# Nanobody design against a Wenyingzhuangia repeat domain-containing protein

Target, a bacterial repeat domain-containing protein from Wenyingzhuangia: MKRLLFISIFALFLTSCIKDDDDCNLNYRFDTLPVESITLPSSFELNEKYDITINYNLPNSSHNFYQLYFEHNNKERIVAVISYVNEDVSATGPVINKDYTFKLTAAQEDEYIFKIWKGKDENDDDIYETFTVPVIDSSQN

Starting nanobody, numbered sequentially rather than by an antibody scheme: QVQLQESGGGLVQAGGSLRLSCAASGSNSSSSPMGWYRQAPGKQREFVAISLDPGDLYAGSVKGRFTISRDNAKNTVYLQMNSLEPEDTAVYYCNVFKFGKDYWGQGTQVTVSA

This is the structural model for those sequences.
């Protein structure tokens, strides 16, 4: 009796989204995901272009990649991942590890200070891991 | 601080069209996600659309009738609403998501008469 109820509940859940196409209204919101790692060269050459790769995790099936967060603050570059989250999908399934590659022209002189976002601490303050990449200007007289 | 200003709401008869706009100011948020939500009286705020690249997302109830678009030069998002129905009556809110925080405009009223 109780085991049959679990099967019936599962079947009813699946059929609730099939009736009338308009009844399956999906709700979305944005979220910020931490960057697990960033691959950087030991130095940049001034005005040269680079492919920069970050690694991040989708924590469950409700998260989808939306875009790179890339904020300029003087020499600092703050890096995170923005996801859009389907709130009507069960948050199940394994963590999915992903790479994302973007292009950067090293137009900043002297150095870049990359800050990859690692989440928040217990006081709701942002946690960063910091990497400094010097910029070499081989065109100097 | 991000500040949002919605406009374009009003009263329209069923089957009509409106175009909402939302200008964002006061930040470096040109790359920030933007979307539209709505709230009918006595109901919770619900998702309407978010701008993606490629492919925008829509609530099922508005898909095919509403079109979201973005002008990055003006840091402005638009919602073209066609074939409006009385159930679309709500206050429409612009949303910008910046680094773990949602910013909201004051809202613009859309009223669809039968």
């Amino acid at each position: 009796m109780k085991r049959l109820l679990f099967i019936s509940i599962f079947a009813l859940f699946l059929t609730s989204c099939i009736k009338d196409d308009d009844d399956c209204n999906l709700n979305y919101r944005f979220d910020t995901l931490p960057v697990e790692s960033i691959t950087l060269p030991s130095s940049f050459e001034l005005n040269e272009k680079y492919d920069i790769t970050i690694n991040y995790n989708l924590p469950n099936s409700s998260h989808n990649f939306y875009q790179l967060y890339f904020e300029h603050n003087n020499k600092e570059r703050i890096v995170a991942v923005i996801s859009y989250v389907n709130e009507d999908v069960s948050a199940t399934g394994p963590v999915i590890n992903k790479d994302y590659t973007f292009k950067l022209t090293a137009a900043q002189e002297d150095e870049y200070i990359f800050k990859i976002w690692k989440g928040k601490d217990e006081n709701d303050d942002d946690i960063y891991e910091t990497f400094t990449v010097p910029v070499i200007d081989s065109s100097q007289n | 601080q991000v500040q949002l200003q919605e406009s374009g709401g009003g009263l329209v008869q069923a089957g009509g069209s409106l175009r909402l706009s939302c200008a964002a100011s006061g930040s470096n948020s040109s790359s920030s996600p933007m979307g539209w939500y709505r709230q009918a009286p006595g109901k919770q705020r619900e998702f309407v659309a978010i701008s993606l690249d490629p492919g925008d997302l829509y609530a099922g109830s508005v898909k095919g009738r509403f079109t979201i678009s973005r002008d990055n030069a003006k840091n402005t998002v638009y919602l073209q609403m066609n074939s409006l129905e009385p159930e679309d009556t709500a206050v429409y809110y612009c949303n910008v998501f910046k680094f773990g925080k949602d910013y909201w405009g004051q809202g613009t009223q859309v009223t669809v008469s039968a």

Every structure described here, and every gain or loss, was computed rather than measured.

## The CDR3 loop

Step 1 was G100N, in the nanobody's CDR3. The starting design could not be placed reliably on the target, so the glycine had no contacts to assign. The predicted effect was positive, and the variant became the incumbent, the design on which later steps were built and against which they were judged. N100 hydrogen-bonded to target D31, lay against target T32 and formed hydrogen bonds with it that involved the main chain. An amide can both donate and accept hydrogen bonds, which probably helped settle the loop against this polar stretch of strand.

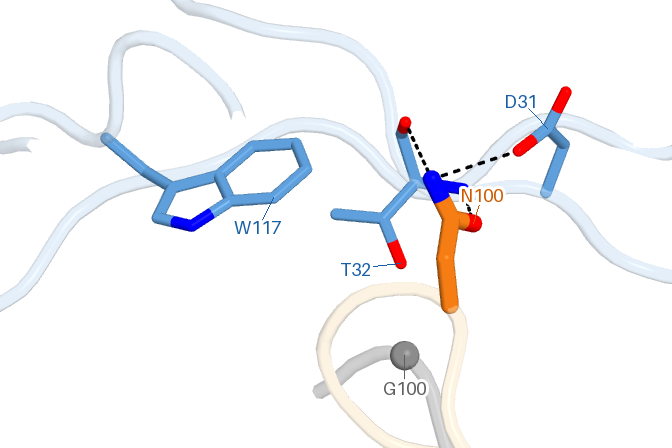
G100N beside target D31, T32 and W117, with the old side chain in gray, the new one in orange and target residues in blue. In every panel, a dashed line is a polar contact in that particular model; the description keeps to bonds found in a majority of the models.

Step 2 tried F99V, one position earlier in the loop. F99 made backbone hydrogen bonds to target T32 and K120 and nestled among target T32, Y69, I78, A80, W117, D126 and Y128. This replacement had a strongly negative predicted effect, and the model no longer found a dependable binding mode. Valine is hydrophobic too, but it is probably too short to fill a largely aromatic and aliphatic site that suited a phenyl ring.

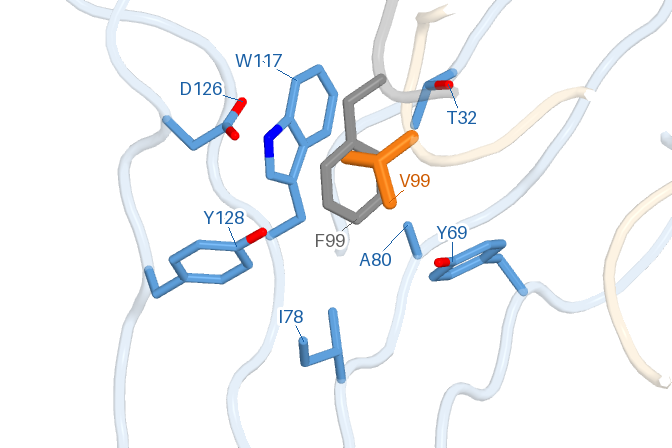
F99V among target T32, Y69, I78, A80, W117, D126 and Y128.

## CDR1 and the target from Q67 to E71

In step 3, N28D changed a CDR1 residue that only grazed target Y69 and E71. The predicted effect was negative, leaving the complex without a well-defined arrangement. A carboxylate near target E71 could have been unfavorable, although such faint contacts explain little, and the asparagine may have mattered more for the shape of its own loop.

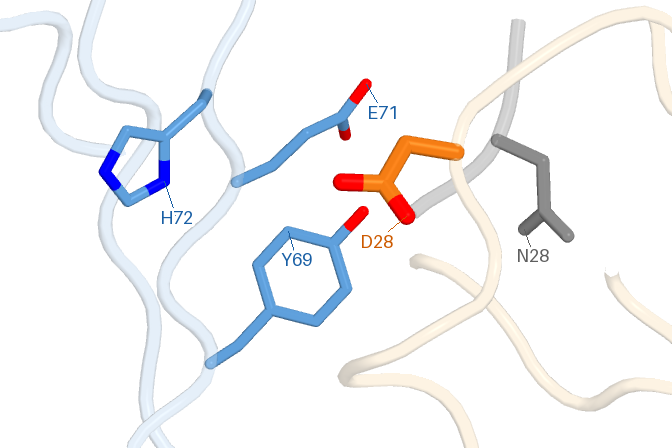
N28D near target Y69, E71 and H72.

Step 4, S31F, replaced a CDR1 serine that rested against target Q67 and hydrogen-bonded to the backbone of target L68. The prediction came out negative, and the nanobody's placement became uncertain. Phenylalanine has no hydroxyl to offer and is much larger, so it may not have fitted this close to the target's main chain.

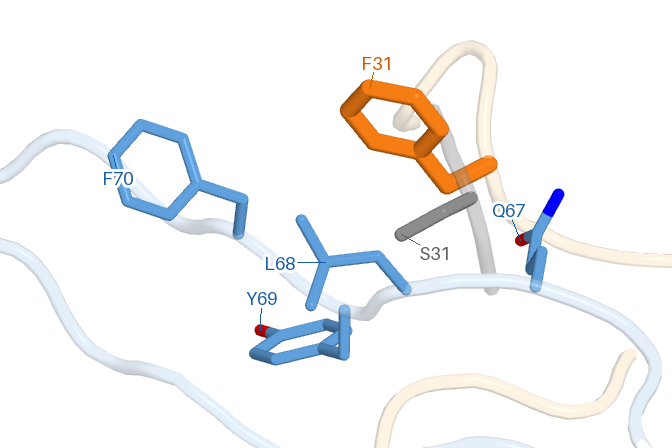
S31F alongside target Q67, L68, Y69 and F70.

Step 5 combined S31N/F97L. The serine had the same contacts with target Q67 and L68, while F97 in CDR3 lay against target F30 and D31. Together the replacements had a large negative predicted effect, with no trustworthy pose to inspect. Asparagine may have been too long for position 31, or leucine a poor substitute for a flat ring at position 97, but the two could not be separated.

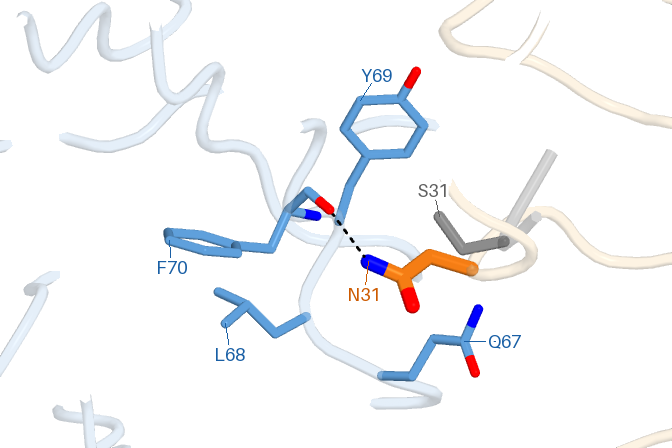
The S31N replacement with target Q67, L68, Y69 and F70.

Step 6 was S29A, at a CDR1 serine that touched target Y69 and E71 and hydrogen-bonded to the backbone of target F70. Its predicted effect was negative. A29 made no lasting contact, and the nanobody shifted. Binder S27 lost its hydrogen bond to target E71, while binder S31 gave up target Q67 and L68 and leaned on Y69 instead. The S29 hydroxyl had probably helped hold this part of CDR1 in register.

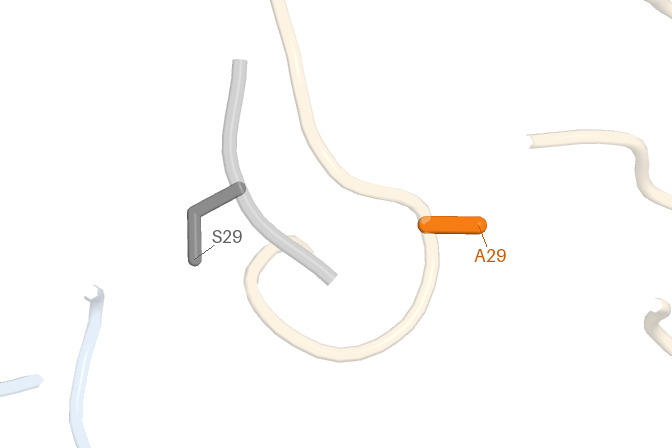
S29A, with the earlier binder superposed on the variant's pose and no target residue near enough to draw.

## CDR2 and the neighboring loops

Step 7 made the CDR2 replacements L52K/L57N. L52 sat against target F30 and Y66, whereas L57 had no persistent contact. The pair was strongly negative in the prediction, and no reliable complex emerged. Putting a charged lysine against aromatic rings was a plausible cause, though the change at position 57 may also have contributed.

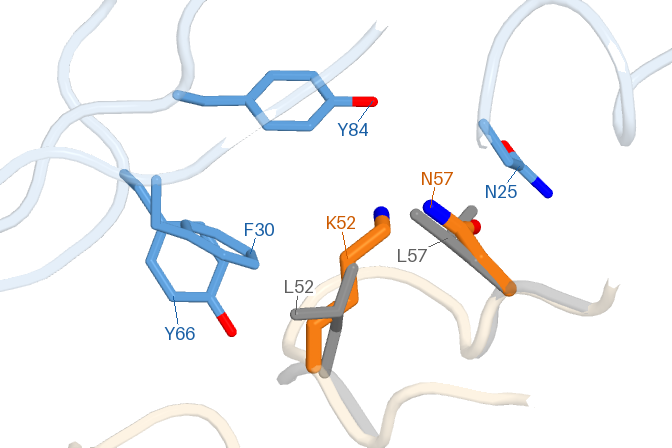
L52K/L57N, with the variant overlaid on the earlier design's pose, near target N25, F30, Y66 and Y84.

Step 8 returned to CDR1 with N28K, at the asparagine that brushed target Y69 and E71. A negative predicted effect followed, along with an unresolved binding mode. Lysine might have been expected to pair with target E71, yet both charges had now fared worse than the neutral amide. This suggested that loop shape or side-chain fit mattered more here than simple charge matching.

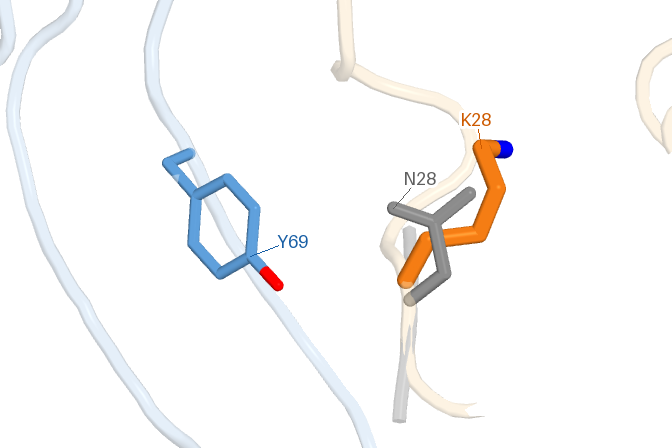
N28K next to target Y69.

In step 9, S27G removed the side chain of a CDR1 serine that hydrogen-bonded to target E71. The effect was predicted to be negative, and the variant could not be positioned with confidence. Glycine lacks the hydroxyl and also makes a loop more flexible, either of which could have loosened CDR1.

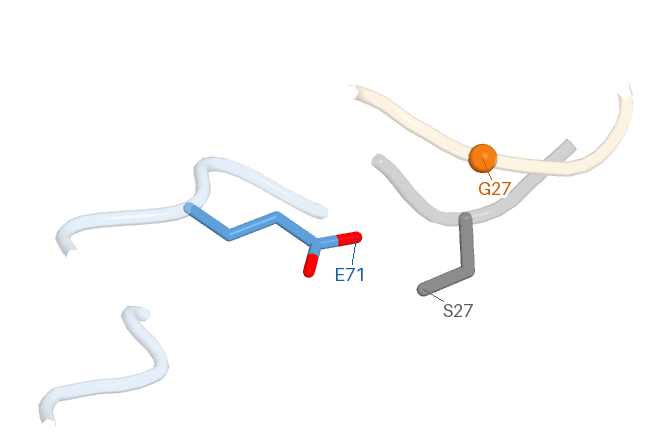
S27G near target E71.

Step 10 paired P33V/I50V. P33 in CDR1 and I50 in CDR2 both pressed against target F30. Here the predicted effect was strongly negative, and the model did not settle on a pose. A branched side chain at position 33 and a shorter one at position 50 may have spoiled the fit around the same ring, but neither was tested alone.

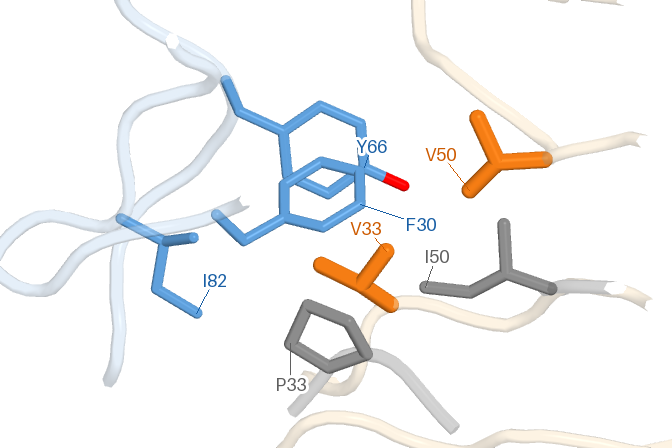
P33V/I50V with target F30, Y66 and I82.

Step 11 was S29H/Y58A. Binder S29 touched target Y69 and E71 and bonded to the F70 backbone, while Y58 in CDR2 had no consistent partner on the target. The combination gave a negative predicted effect. Neither new residue held a contact, and the pose moved. Binder S31 again traded target Q67 and L68 for Y69, and binder F99 lost touch with target A80. The resemblance to S29A pointed toward the loss of the serine, although a role for Y58A could not be excluded.

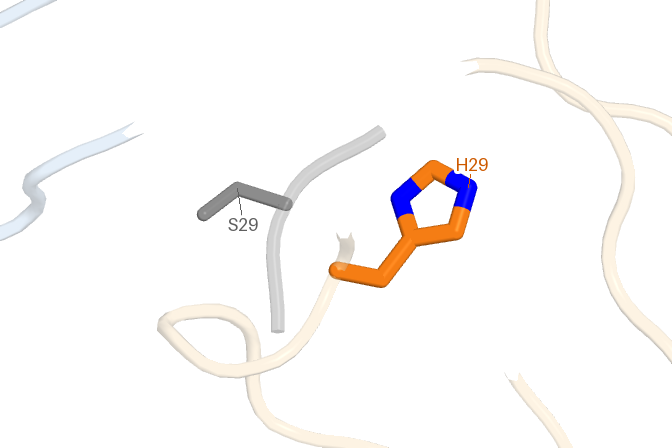
S29H, with the previous binder fitted onto the variant's pose and no target residue within drawing range.

Step 12, L52F, enlarged the CDR2 leucine that contacted target F30 and Y66. In the prediction, the effect was negative. F52 kept both aromatic partners, but the nanobody changed position. Binder N28 now lay against target E71, binder S31 touched target Y69, and binder K98 hydrogen-bonded to Y69. Meanwhile, binder S27 lost its bond to target E71, and binder S29 lost target Y69 and the F70 backbone. The extra bulk seemed to have been accommodated by moving the whole binder, with new contacts that did not make up for the old ones.

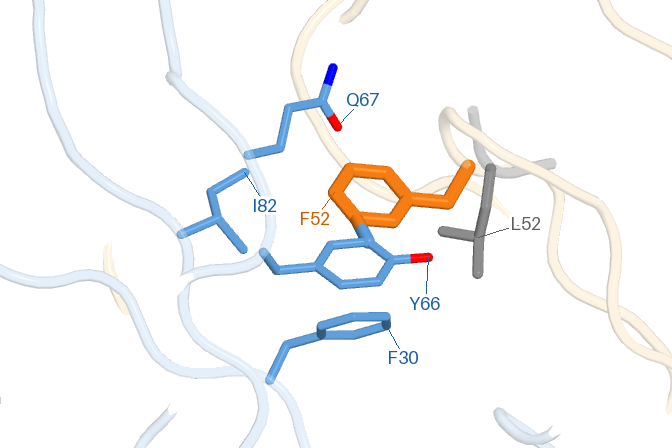
L52F beside target F30, Y66, Q67 and I82.

Step 13 introduced S27A/F97G, replacing the CDR1 serine bonded to target E71 and the CDR3 ring that lay on target F30 and D31. The predicted effect was large and negative, and no credible placement remained. Removing the entire side chain at position 97 probably left a gap beside target F30, though the missing hydroxyl at position 27 could have shared the blame.

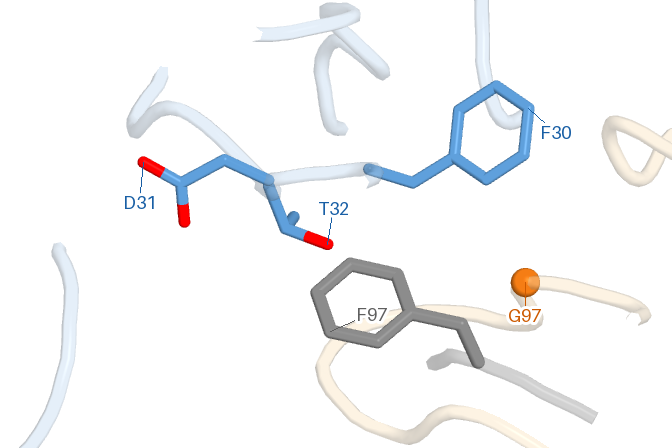
The F97G replacement with target F30, D31 and T32.

## Around target F30, Y66 and the N25 loop

Step 14 made the CDR1 replacements S31T/P33A. Binder S31 had touched target Q67 and bonded to the L68 backbone, and P33 had rested on target F30. The predicted effect was strongly positive, so this variant, which retained G100N, became the incumbent. T31 only skimmed target Q67 and Y69, while A33 contacted both target F30 and Y66.

The pose also shifted, bringing the nanobody's framework into play. Binder Y37 hydrogen-bonded to the backbone of target Y28, and binder F47 settled against target N27 and Y28. Binder S27 lost its bond to target E71, and binder S29 lost its hold on Y69 and the F70 backbone, so these contacts were dispensable in the new arrangement. A smaller, less constrained residue at position 33 may have allowed the nanobody to reseat itself, but the gain could only be assigned to the pair.

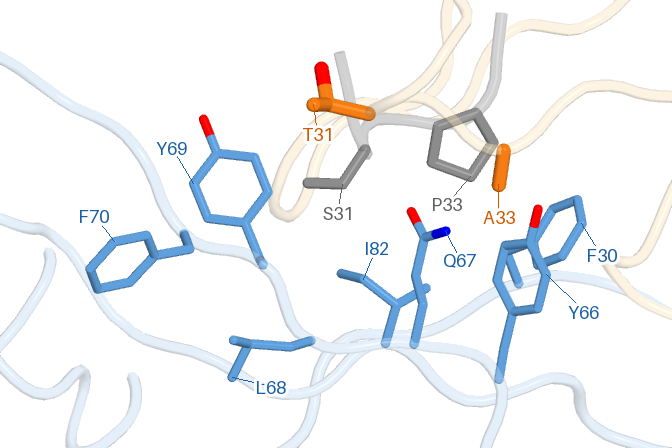
S31T/P33A with target F30, Y66, Q67, L68, Y69, F70 and I82.

Step 15 tested A59V in CDR2, where the alanine made glancing contact with L26 in a target loop. This gave a negative predicted effect. V59 still only grazed target L26, and binder F47 gained a backbone hydrogen bond to target N27. The larger side chain added no real packing, and the contacts did not explain the decline.

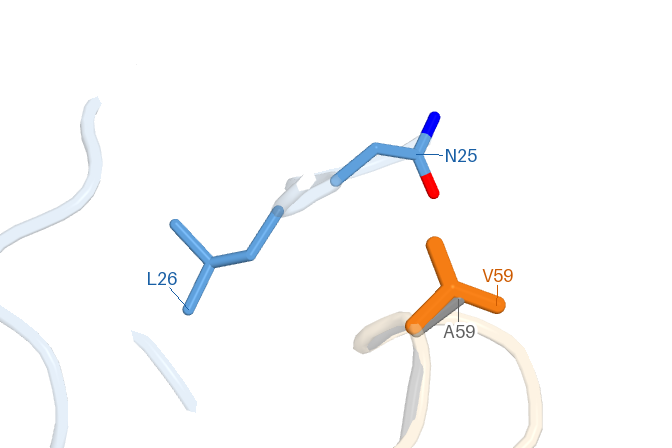
A59V near target N25 and L26, with the earlier binder superposed on the variant's pose.

Step 16 was T31S/G55N, which restored the original serine in CDR1 and altered CDR2. T31 had lightly touched target Q67 and Y69, and G55 had no stable contact. The predicted effect of the two was negative. Binder S31 lay against target Y69, while N55 found no lasting partner. Binder N100 gained a backbone hydrogen bond to target T32 and contact with W117, but binder L52 lost target F30, and binder F99 lost its backbone bond to T32. Those losses may have outweighed the gains. Because replacing a glycine can itself distort a loop, the result did not establish that threonine was better than serine at position 31.

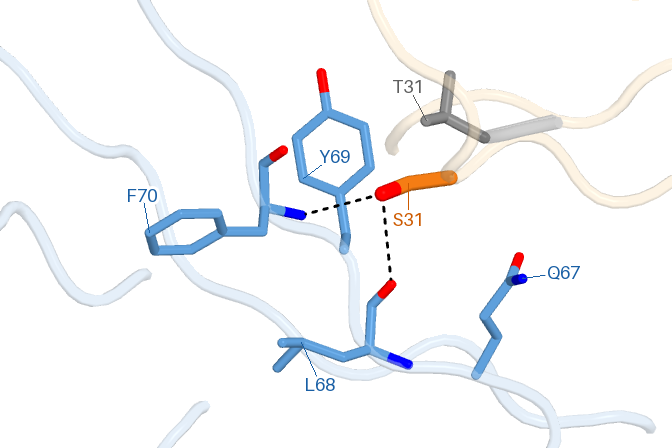
The T31S replacement alongside target Q67, L68, Y69 and F70.

Step 17 tried F97H in CDR3, where the phenylalanine now contacted target F30, D31 and I82. A large positive effect was predicted, and the replacement was kept. H97 preserved those contacts and added a hydrogen bond to target T32. Elsewhere, binder S32 formed a backbone hydrogen bond to target Y66 and a hydrogen bond to Q67, and binder F99 gained contact with target I78, while binder A33 lost target Y66. Histidine probably suited this partly polar site because it kept a flat ring for packing while adding nitrogens capable of hydrogen bonding.

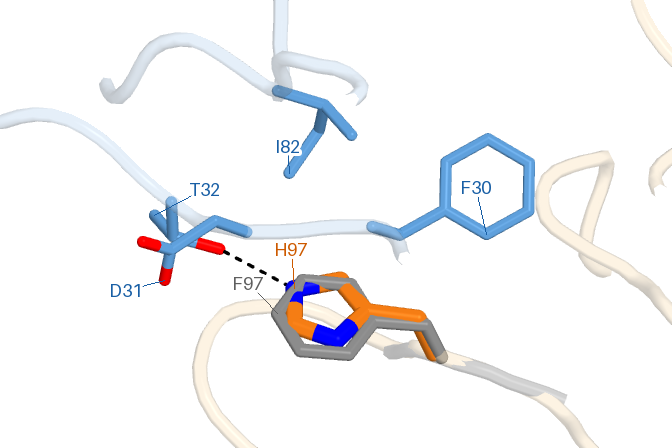
F97H with target F30, D31, T32 and I82.

## The interface as a whole

The best design carried S31T/P33A/F97H/G100N. Its predicted improvement over the start was large, and its interface was modelled with confidence.

Final nanobody: QVQLQESGGGLVQAGGSLRLSCAASGSNSSTSAMGWYRQAPGKQREFVAISLDPGDLYAGSVKGRFTISRDNAKNTVYLQMNSLEPEDTAVYYCNVHKFNKDYWGQGTQVTVSA

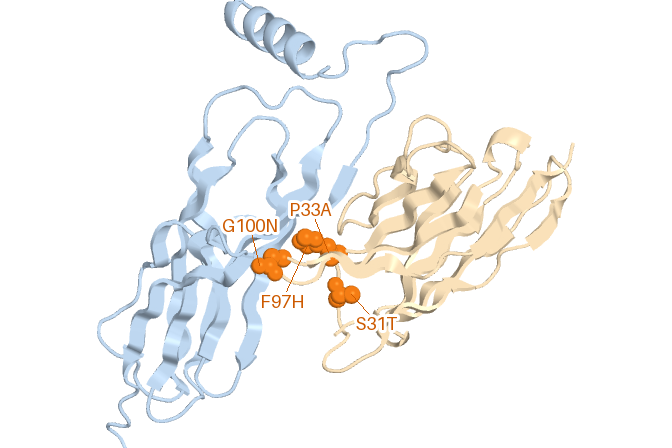
The whole final complex, with the target in pale blue, the binder in pale orange and side chains that differ from the start as orange spheres.

The predictions favored a binder that covered the target's aromatic strand surface with well-fitted nonpolar side chains. Binder A33, I50, L52 and H97 surrounded target F30, while binder F47, I50 and L57 covered target Y28. Target Y84 was met by binder I50, L52 and L57. In CDR3, the predictions favored a large ring at position 99, where phenylalanine lay among target Y69, I78, A80, W117 and Y128. Position 97 did best with a ring that could also hydrogen-bond to target T32. Position 100 preferred asparagine to glycine, with N100 finally resting on target T32 and W117 and bonding to D126.

Polar contacts completed the modelled interface. Binder S32 bonded to target Y66 and Q67, and the framework contributed hydrogen bonds from Y37 to the target Y28 backbone, from G60 to target N25 and from R70 to target Y66. In CDR1, the favored combination was threonine at position 31 with alanine at position 33.

The predictions argued against shrinking binder F99 to valine, putting phenylalanine at position 31 or 52, enlarging A59 to valine, or placing a charge at position 28. Paired replacements that removed the ring at position 97, put lysine at position 52 or put valines at positions 33 and 50 were also disfavored, though the individual causes remained uncertain. Binder S27 and S29 were best left intact in the earlier pose, but the best predicted design no longer relied on their contacts.